# Fitting a minibinder to a Streptomyces NTF2 family protein

The site posed a problem of mixed chemistry. A binder had to cover hydrophobic side chains spread across strands and proline-containing loops while accommodating exposed backbone groups and positively charged arginines. The target was a nuclear transport factor 2 (NTF2) family protein from Streptomyces, and the starting design was a 68-residue helical minibinder.

Target sequence: MTTQTDHAEIRALVHRLFRALDERRFTAGWARDLLTDDVRMETPLGTSQGTDAVRATEEALGRYDRTQHIASGVILDTDAGTEWVTASWNALMTHVHHDATLQQRGADADPLFTVGGRFEAELRRTPNGWRFSRVAVRPIWTKGQPPLGVGAKSA

Starting binder sequence: MKGLTEENRELLLRALAYGKAQGWSEEALEFIVEQVEKSPNPEEMIHKFAWMPARDAARELEEAKRRQ

Structure prediction before any mutation:
Amino acid sequence: MTTQTDHAEIRALVHRLFRALDERRFTAGWARDLLTDDVRMETPLGTSQGTDAVRATEEALGRYDRTQHIASGVILDTDAGTEWVTASWNALMTHVHHDATLQQRGADADPLFTVGGRFEAELRRTPNGWRFSRVAVRPIWTKGQPPLGVGAKSA
Amino acid sequence: MKGLTEENRELLLRALAYGKAQGWSEEALEFIVEQVEKSPNPEEMIHKFAWMPARDAARELEEAKRRQ
């Protein structure tokens, strides 16, 4: 059974997740207080779980110089009798390309790649608080040029 | 998946699995593979299609068919 205090905590976790993605404290264990050990991440670039999901997230963010993830419209659904909470929210995800990417593309380079989308997540109560056990992103629109790969150079 | 590095092949396979789960047709998935294989920058093309909403991808497929 979930309470209004649980809902407030979960809403805060949504924003803490997005802040953690932008702060990029990868060597400091950013995921420990946000994600379960068996978290499932579902993105257009693949589905992954556990430590692989954390690594994939870090690699995806590293394709950009910096990012800003904005969450709004958080809706929680606790369906009676379950220990899990589902959450959904609208996301605006702006990515700033590395200077190297812009130089490779030349005069037509767009410094930004932006995705408007919807997040769907599941959260589970743990002995140390709530944690995301599933996070999925579903794009609604994009603008700008997608990233180049790590170390991408013209051949 | 001709001419792709192992890393790009794995990335493409993941993007295709996602597209299939989102309901993309087999024809659309084959179109994406073809576009990626022809691209001078396969990884960029993979990211483009992976983040593209299904309705936009369907539109691009239909446009490509009309050009044939």

All structures and outcomes here were computed rather than measured, so real binding may differ.

In the starting model, the binder's first helix laid L11, R14 and Y18 along the target's T43 to G46 stretch. On the binder's third helix, E43 and E44 formed salt bridges with target R63 and R105, respectively, while H47 and A50 met target L45. Binder W51 lay among hydrophobic target side chains, and binder P53 rested on target I140. Each candidate was made from the running best and compared with it.

## The first helix and the approach to the third

Under A15Q and Y18F, predicted affinity for the target went down. Binder position 15 only grazed target P44 as either alanine or glutamine, and F18 kept the tyrosine's packing against target T43 and P44. These contacts did not explain the loss, and the starting design remained the running best.

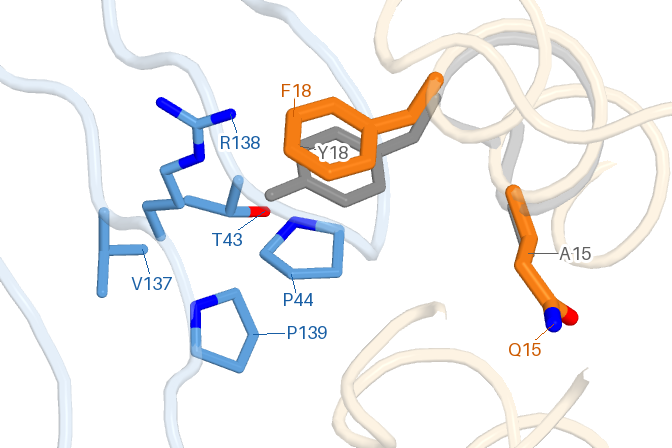
Binder replacements Y18F and A15Q near target T43, P44 and P139, with old side chains in gray, new ones in orange and target residues in blue. Here and below, any dashes link polar atoms that lie close in one sampled model; the text goes by what most predictions agree on, which may be fewer bonds.

The outcome of Y18F with E43V was a predicted gain in binding. Binder F18, lacking the tyrosine hydroxyl, now reached target P139 as well as T43 and P44. Binder V43 gave up the glutamate's salt bridge to target R63 and its hydrogen bond to the G149 backbone, and lay against target L148 and G149. Elsewhere, binder N41 met target L148, and binder A50 left target L45.

Added nonpolar packing may have outweighed the lost polar bonds, though neither replacement was tested alone. Both were carried forward.

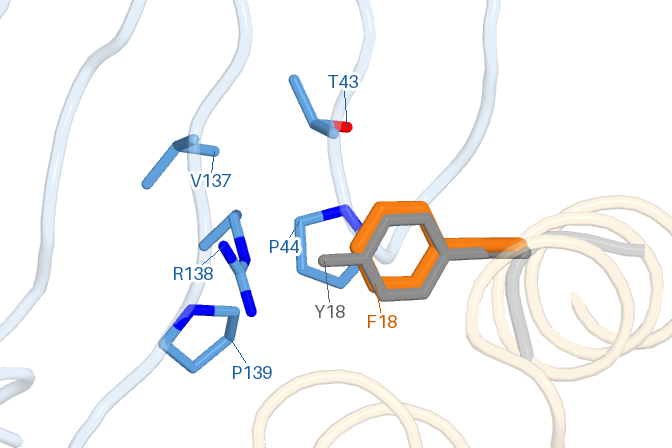
Binder replacement Y18F near target T43, P44 and P139.

Here L13E kept modelled binding about steady. Neither leucine nor glutamate at this first-helix position made lasting contact with the target, which probably explained why a new charge was tolerated. Binder R14 gained a hydrogen bond to the backbone of target L45 without evident benefit, and the replacement was not kept.

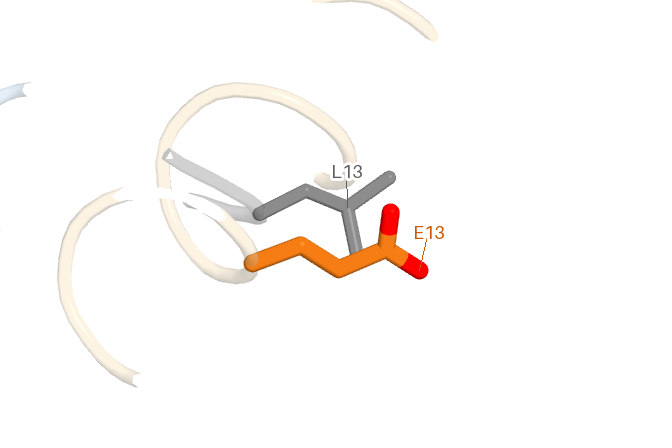
Binder replacement L13E, with no target residue near enough to be drawn.

Owing to N41D, the predicted complex strengthened. In the binder loop before the third helix, aspartate preserved the asparagine's contact with target L148 and added a hydrogen bond to the backbone of target G149. A carboxylate is a good acceptor for an exposed backbone NH, a plausible source of the gain with almost no change in size. D41 joined the running best.

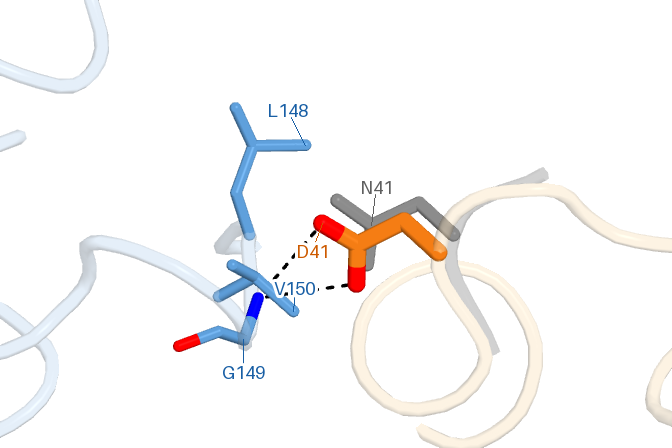
Binder replacement N41D beside target L148, G149 and V150.

## Around target P44, and an outlying binder loop

The A50F candidate had far lower predicted affinity than the running best. Phenylalanine on the binder's third helix touched target P44, as alanine had, but its surroundings rearranged. Binder W51 lost target F113, binder R14 lost target G46, and binder F18 traded target P139 for G46. Binder A15 met target L45, while binder E7 came near the like-charged target E59. The ring seemed too bulky to fit without disturbing its neighbours, and A50 stayed.

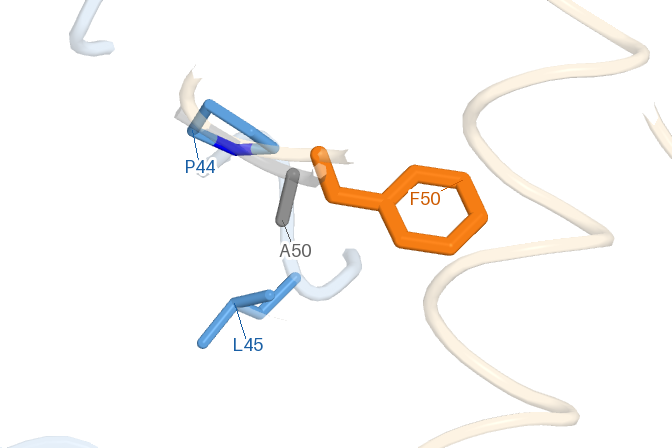
Binder replacement A50F beside target P44 and L45.

With W24Y, the binder's predicted hold on the target tightened. Neither aromatic residue at this loop position touched the target consistently, and the only contact change was that binder V43 left target L148. The contacts therefore offered no explanation, although an effect on the binder's own fold was possible. Y24 was carried forward.

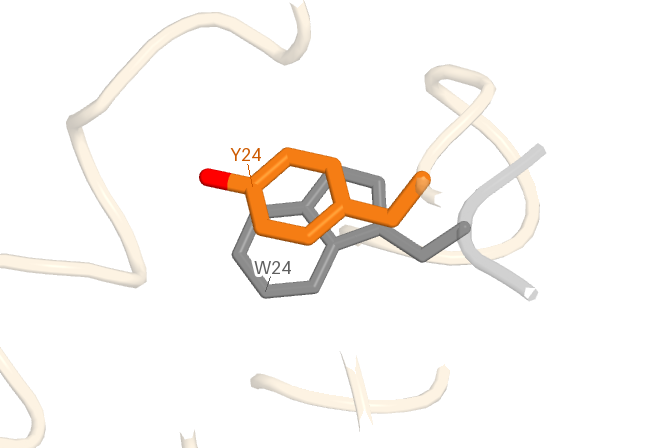
Binder replacement W24Y, with no target residue within drawing distance.

Under R14V, computed affinity went down sharply. Arginine on the binder's first helix had lain against target G46, whereas valine met target L45. Binder A50 also gained target L45, but binder H47 lost target P147 and binder W51 lost target F113. A long, flexible side chain may have been needed to reach the surface at glycine, and valine is also less suited to a helix. R14 was retained.

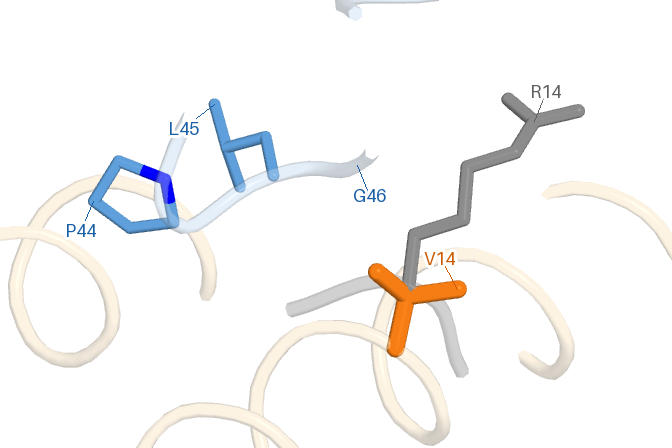
Binder replacement R14V near target P44, L45 and G46.

## The hydrophobic face of the target's strands

The outcome of W51V was a large loss of predicted binding. Tryptophan on the binder's third helix had spanned target P44, F113, V115, V137 and P139. Valine kept only P44 from that group and picked up target T142. Its small branched side chain apparently could not cover the nonpolar surface reached by the broad indole ring, and it was discarded.

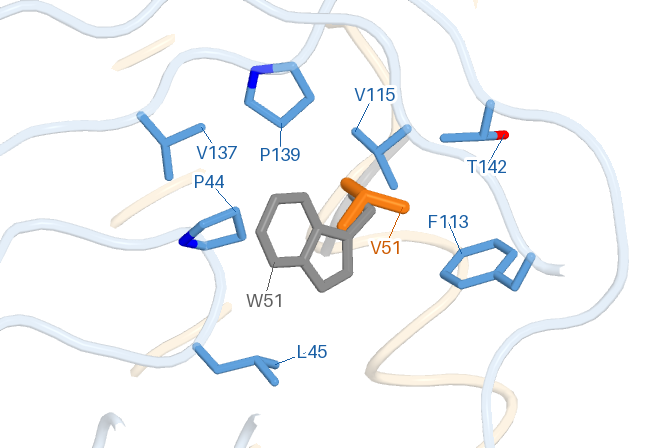
Binder replacement W51V with target P44, F113, V115, V137, P139 and T142.

Here R14H together with W51M lowered modelled binding greatly. The binder shifted on the target, its H14 meeting target L45 and P146 instead of G46. Binder M51 lost the tryptophan's partners and merely brushed target T142. Packing also disappeared between binder D41 and target L148, binder H47 and target R63, and binder P53 and target I140. Losing the indole could have unseated the binder, but the two effects could not be separated. Neither replacement was kept.

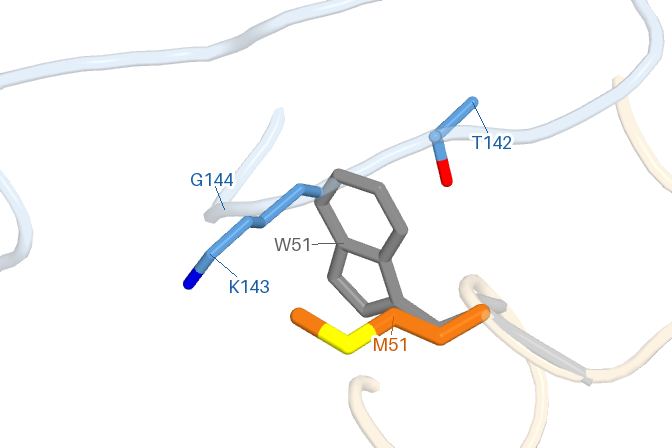
Binder replacement W51M near target T142, K143 and G144, with the old binder laid onto the new pose.

## The target's arginines and its P146 to V150 loop

After L11I and H47V, the predicted complex stayed about as strong as before. Binder L11 had rested on target L45, whereas I11 only skimmed target L45 and R63. On the third helix, binder V47 kept the histidine's contacts with target L45 and P147 but exchanged R63 for P146. Binder A50 also regained target L45. New nonpolar contacts may have balanced those weakened or lost, and the running best was unchanged.

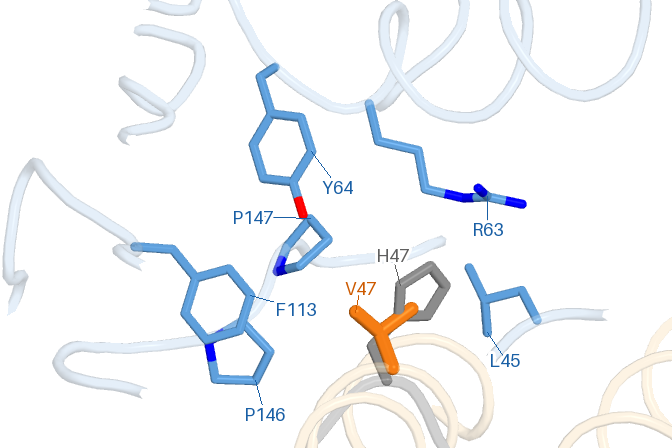
Binder replacement H47V among target L45, R63, P146 and P147.

The E44I candidate showed much lower computed affinity than the running best. Isoleucine on the binder's third helix still lay against target L148 but could not form the glutamate's salt bridge to target R105. Binder D41 also lost both its packing on target L148 and its hydrogen bond to target G149. Binder H47 traded target R63 for P146, and binder A50 gained target L45. The charge pair probably helped hold this whole edge of the interface in place, and E44 stayed.

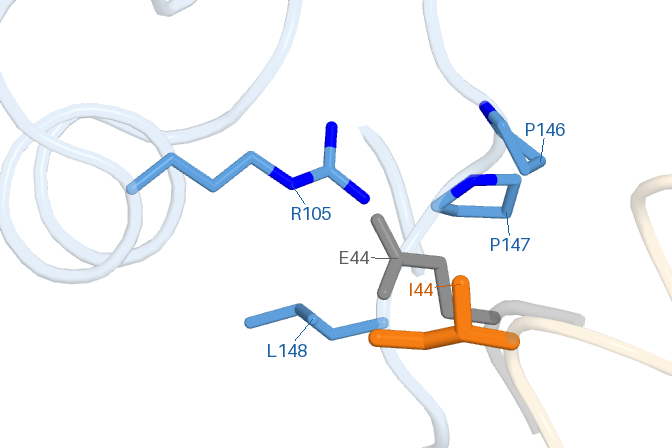
Binder replacement E44I near target R105, P146, P147 and L148.

With D41L and K48R, the binder's modelled hold loosened. Leucine in the binder loop preserved contact with target L148, but the hydrogen bond to the backbone of target G149 vanished. Position 48 on the binder's third helix only grazed target P146 as either lysine or arginine. The missing bond was the likelier cause, in keeping with N41D, although K48R could have contributed. Both were dropped.

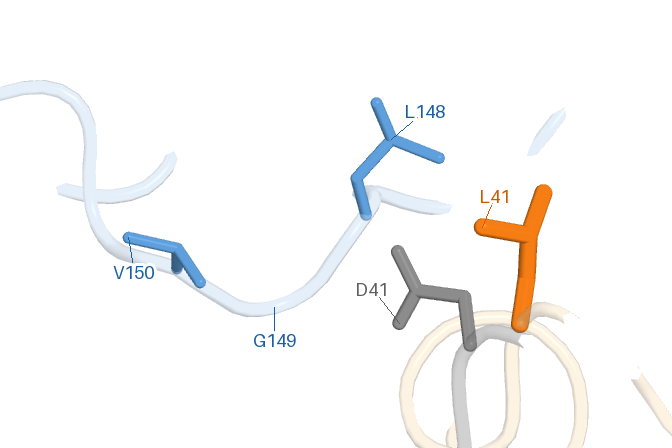
Binder replacement D41L beside target L148, G149 and V150.

## The binder's A50 to P53 segment

Under A50R, expected affinity went down steeply. Binder A50 had sat against target P44, but with arginine the binder could not be placed reliably, so no new contacts could be read. As with phenylalanine, lack of room was a reasonable inference. The replacement was rejected.

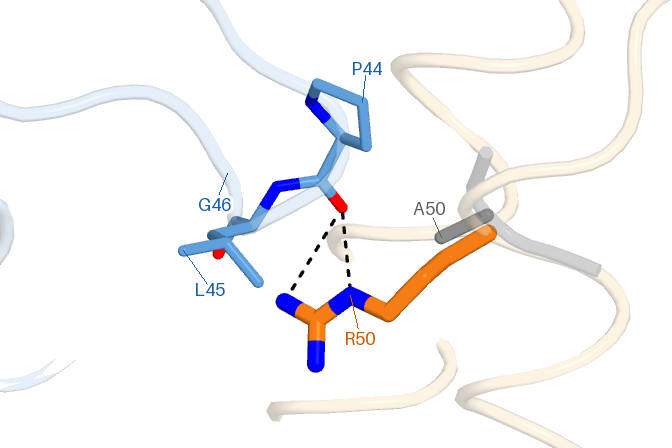
Binder replacement A50R near target P44, L45 and G46.

The outcome of W51L was a loss of predicted binding. Binder L51 held on to target P44 and F113 but no longer reached V115, V137 or P139. New contacts from binder V43 to target L148 and from binder A50 to target L45 did not make up the difference. Leucine seemed to fill part of the indole's space, perhaps explaining a milder loss than with valine. W51 remained.

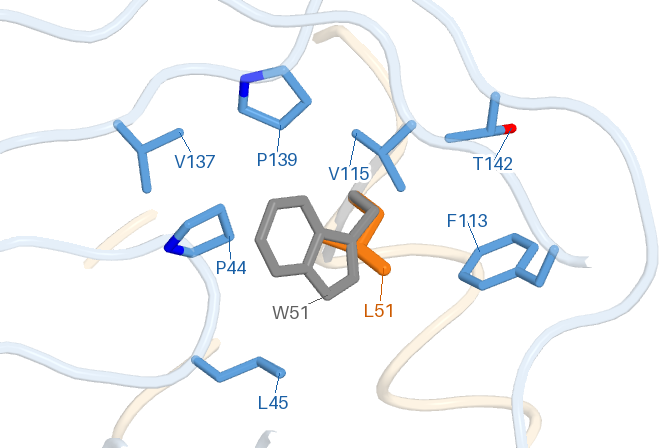
Binder replacement W51L with target P44, F113, V115, V137 and P139.

Here A50L lowered computed binding severely. The alanine's fit against target P44 gave way to a model with no dependable binding arrangement. Aromatic, charged and aliphatic replacements had now all fared poorly at this binder position, suggesting that size mattered more than chemical class. Alanine was retained.

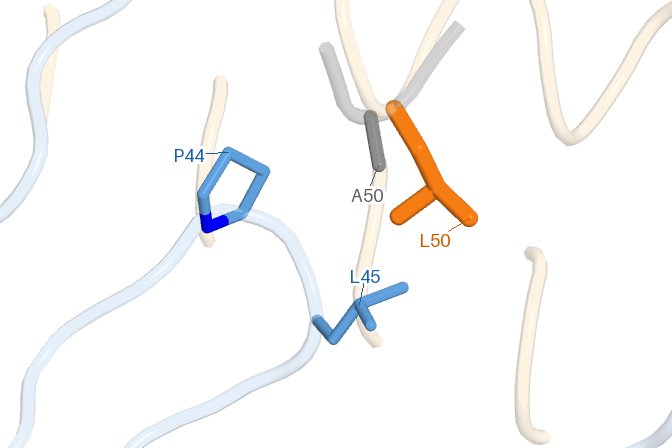
Binder replacement A50L beside target P44 and L45.

Owing to W51I, the predicted complex weakened greatly. Where tryptophan had bridged target P44 and the hydrophobic strand residues, isoleucine left the binder's position too uncertain to assign contacts. Like valine, isoleucine branches next to the backbone, which may have suited both the helix and the reach toward target F113 less well than leucine did. It was not kept.

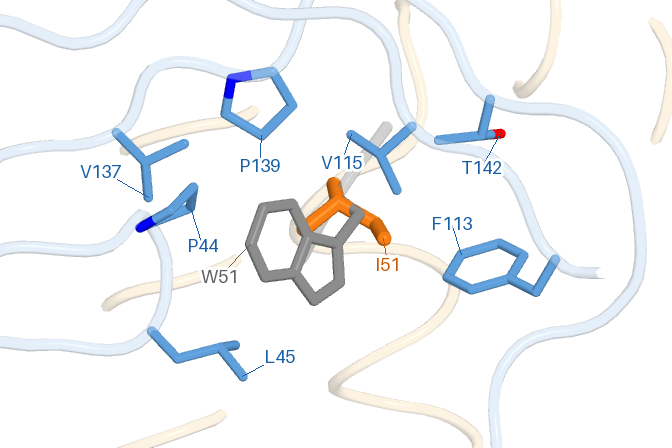
Binder replacement W51I with target P44, F113, V115, V137 and P139.

The candidate carrying E7M and P53E had far lower predicted affinity than the running best. Position 7 on the binder's first helix made no lasting target contact before or after. Binder P53, in a loop, had rested on target I140 and W141, whereas E53 found no steady partner and the binder adopted a different pose. Exchanging a rigid nonpolar ring for a flexible charged chain plausibly caused the loss, though E7M could not be excluded. Neither was carried forward.

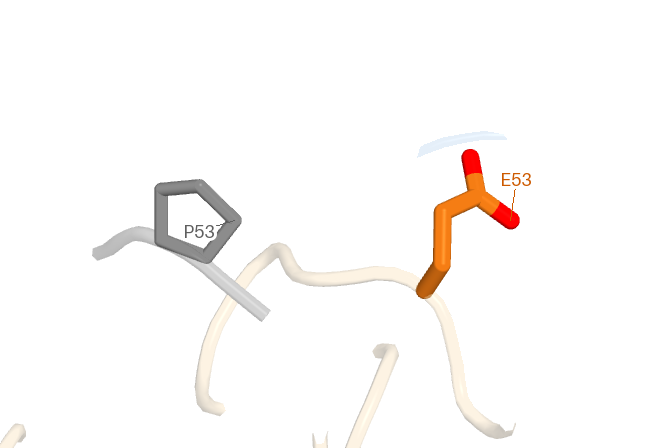
Binder replacement P53E, with the old binder laid onto the new pose and no target residue close enough to be drawn.

## The interface as a whole

The best design overall was the one produced by W24Y, carrying Y18F, W24Y, N41D and E43V. Its predicted binding was far better than that of the starting design, and its interface was modelled with confidence.

Final binder sequence: MKGLTEENRELLLRALAFGKAQGYSEEALEFIVEQVEKSPDPVEMIHKFAWMPARDAARELEEAKRRQ

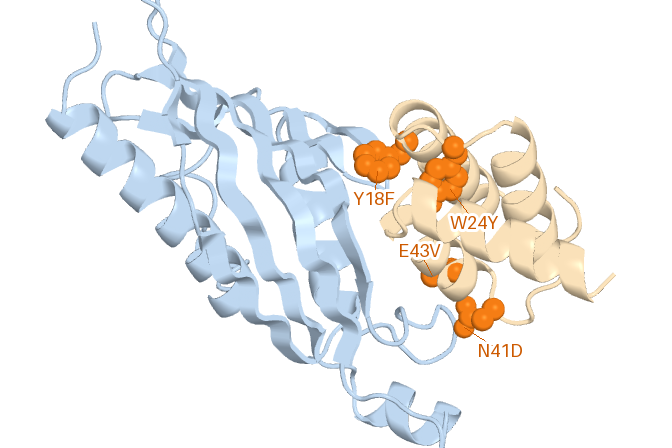
The whole final complex, with the target in pale blue, the binder in pale orange and the side chains that differ from the start as orange spheres.

The predictions favored a broad aromatic side chain beside a very small one: binder W51 across target P44, F113, V115, V137 and P139, and binder A50 against target P44. They also favored two acidic binder residues, E44 paired with target R105 and D41 hydrogen-bonded to the backbone of target G149. At binder position 14, the long arginine reaching target G46 was preferred.

Support for binder F18 against target T43, P44 and P139, binder V43 against target G149, and binder P53 against target I140 and W141 came only from paired replacements. Binder Y24 was favored for reasons the contacts did not reveal. Binder position 13 tolerated glutamate, and positions 11 and 47 jointly tolerated branched nonpolar residues.

The changes to avoid, according to the predictions, were bulk at binder position 50, smaller aliphatic side chains at 51, valine at 14 and a hydrophobic replacement for the acid at 44. With less certainty, they also argued against leucine at 41 and glutamate at 53.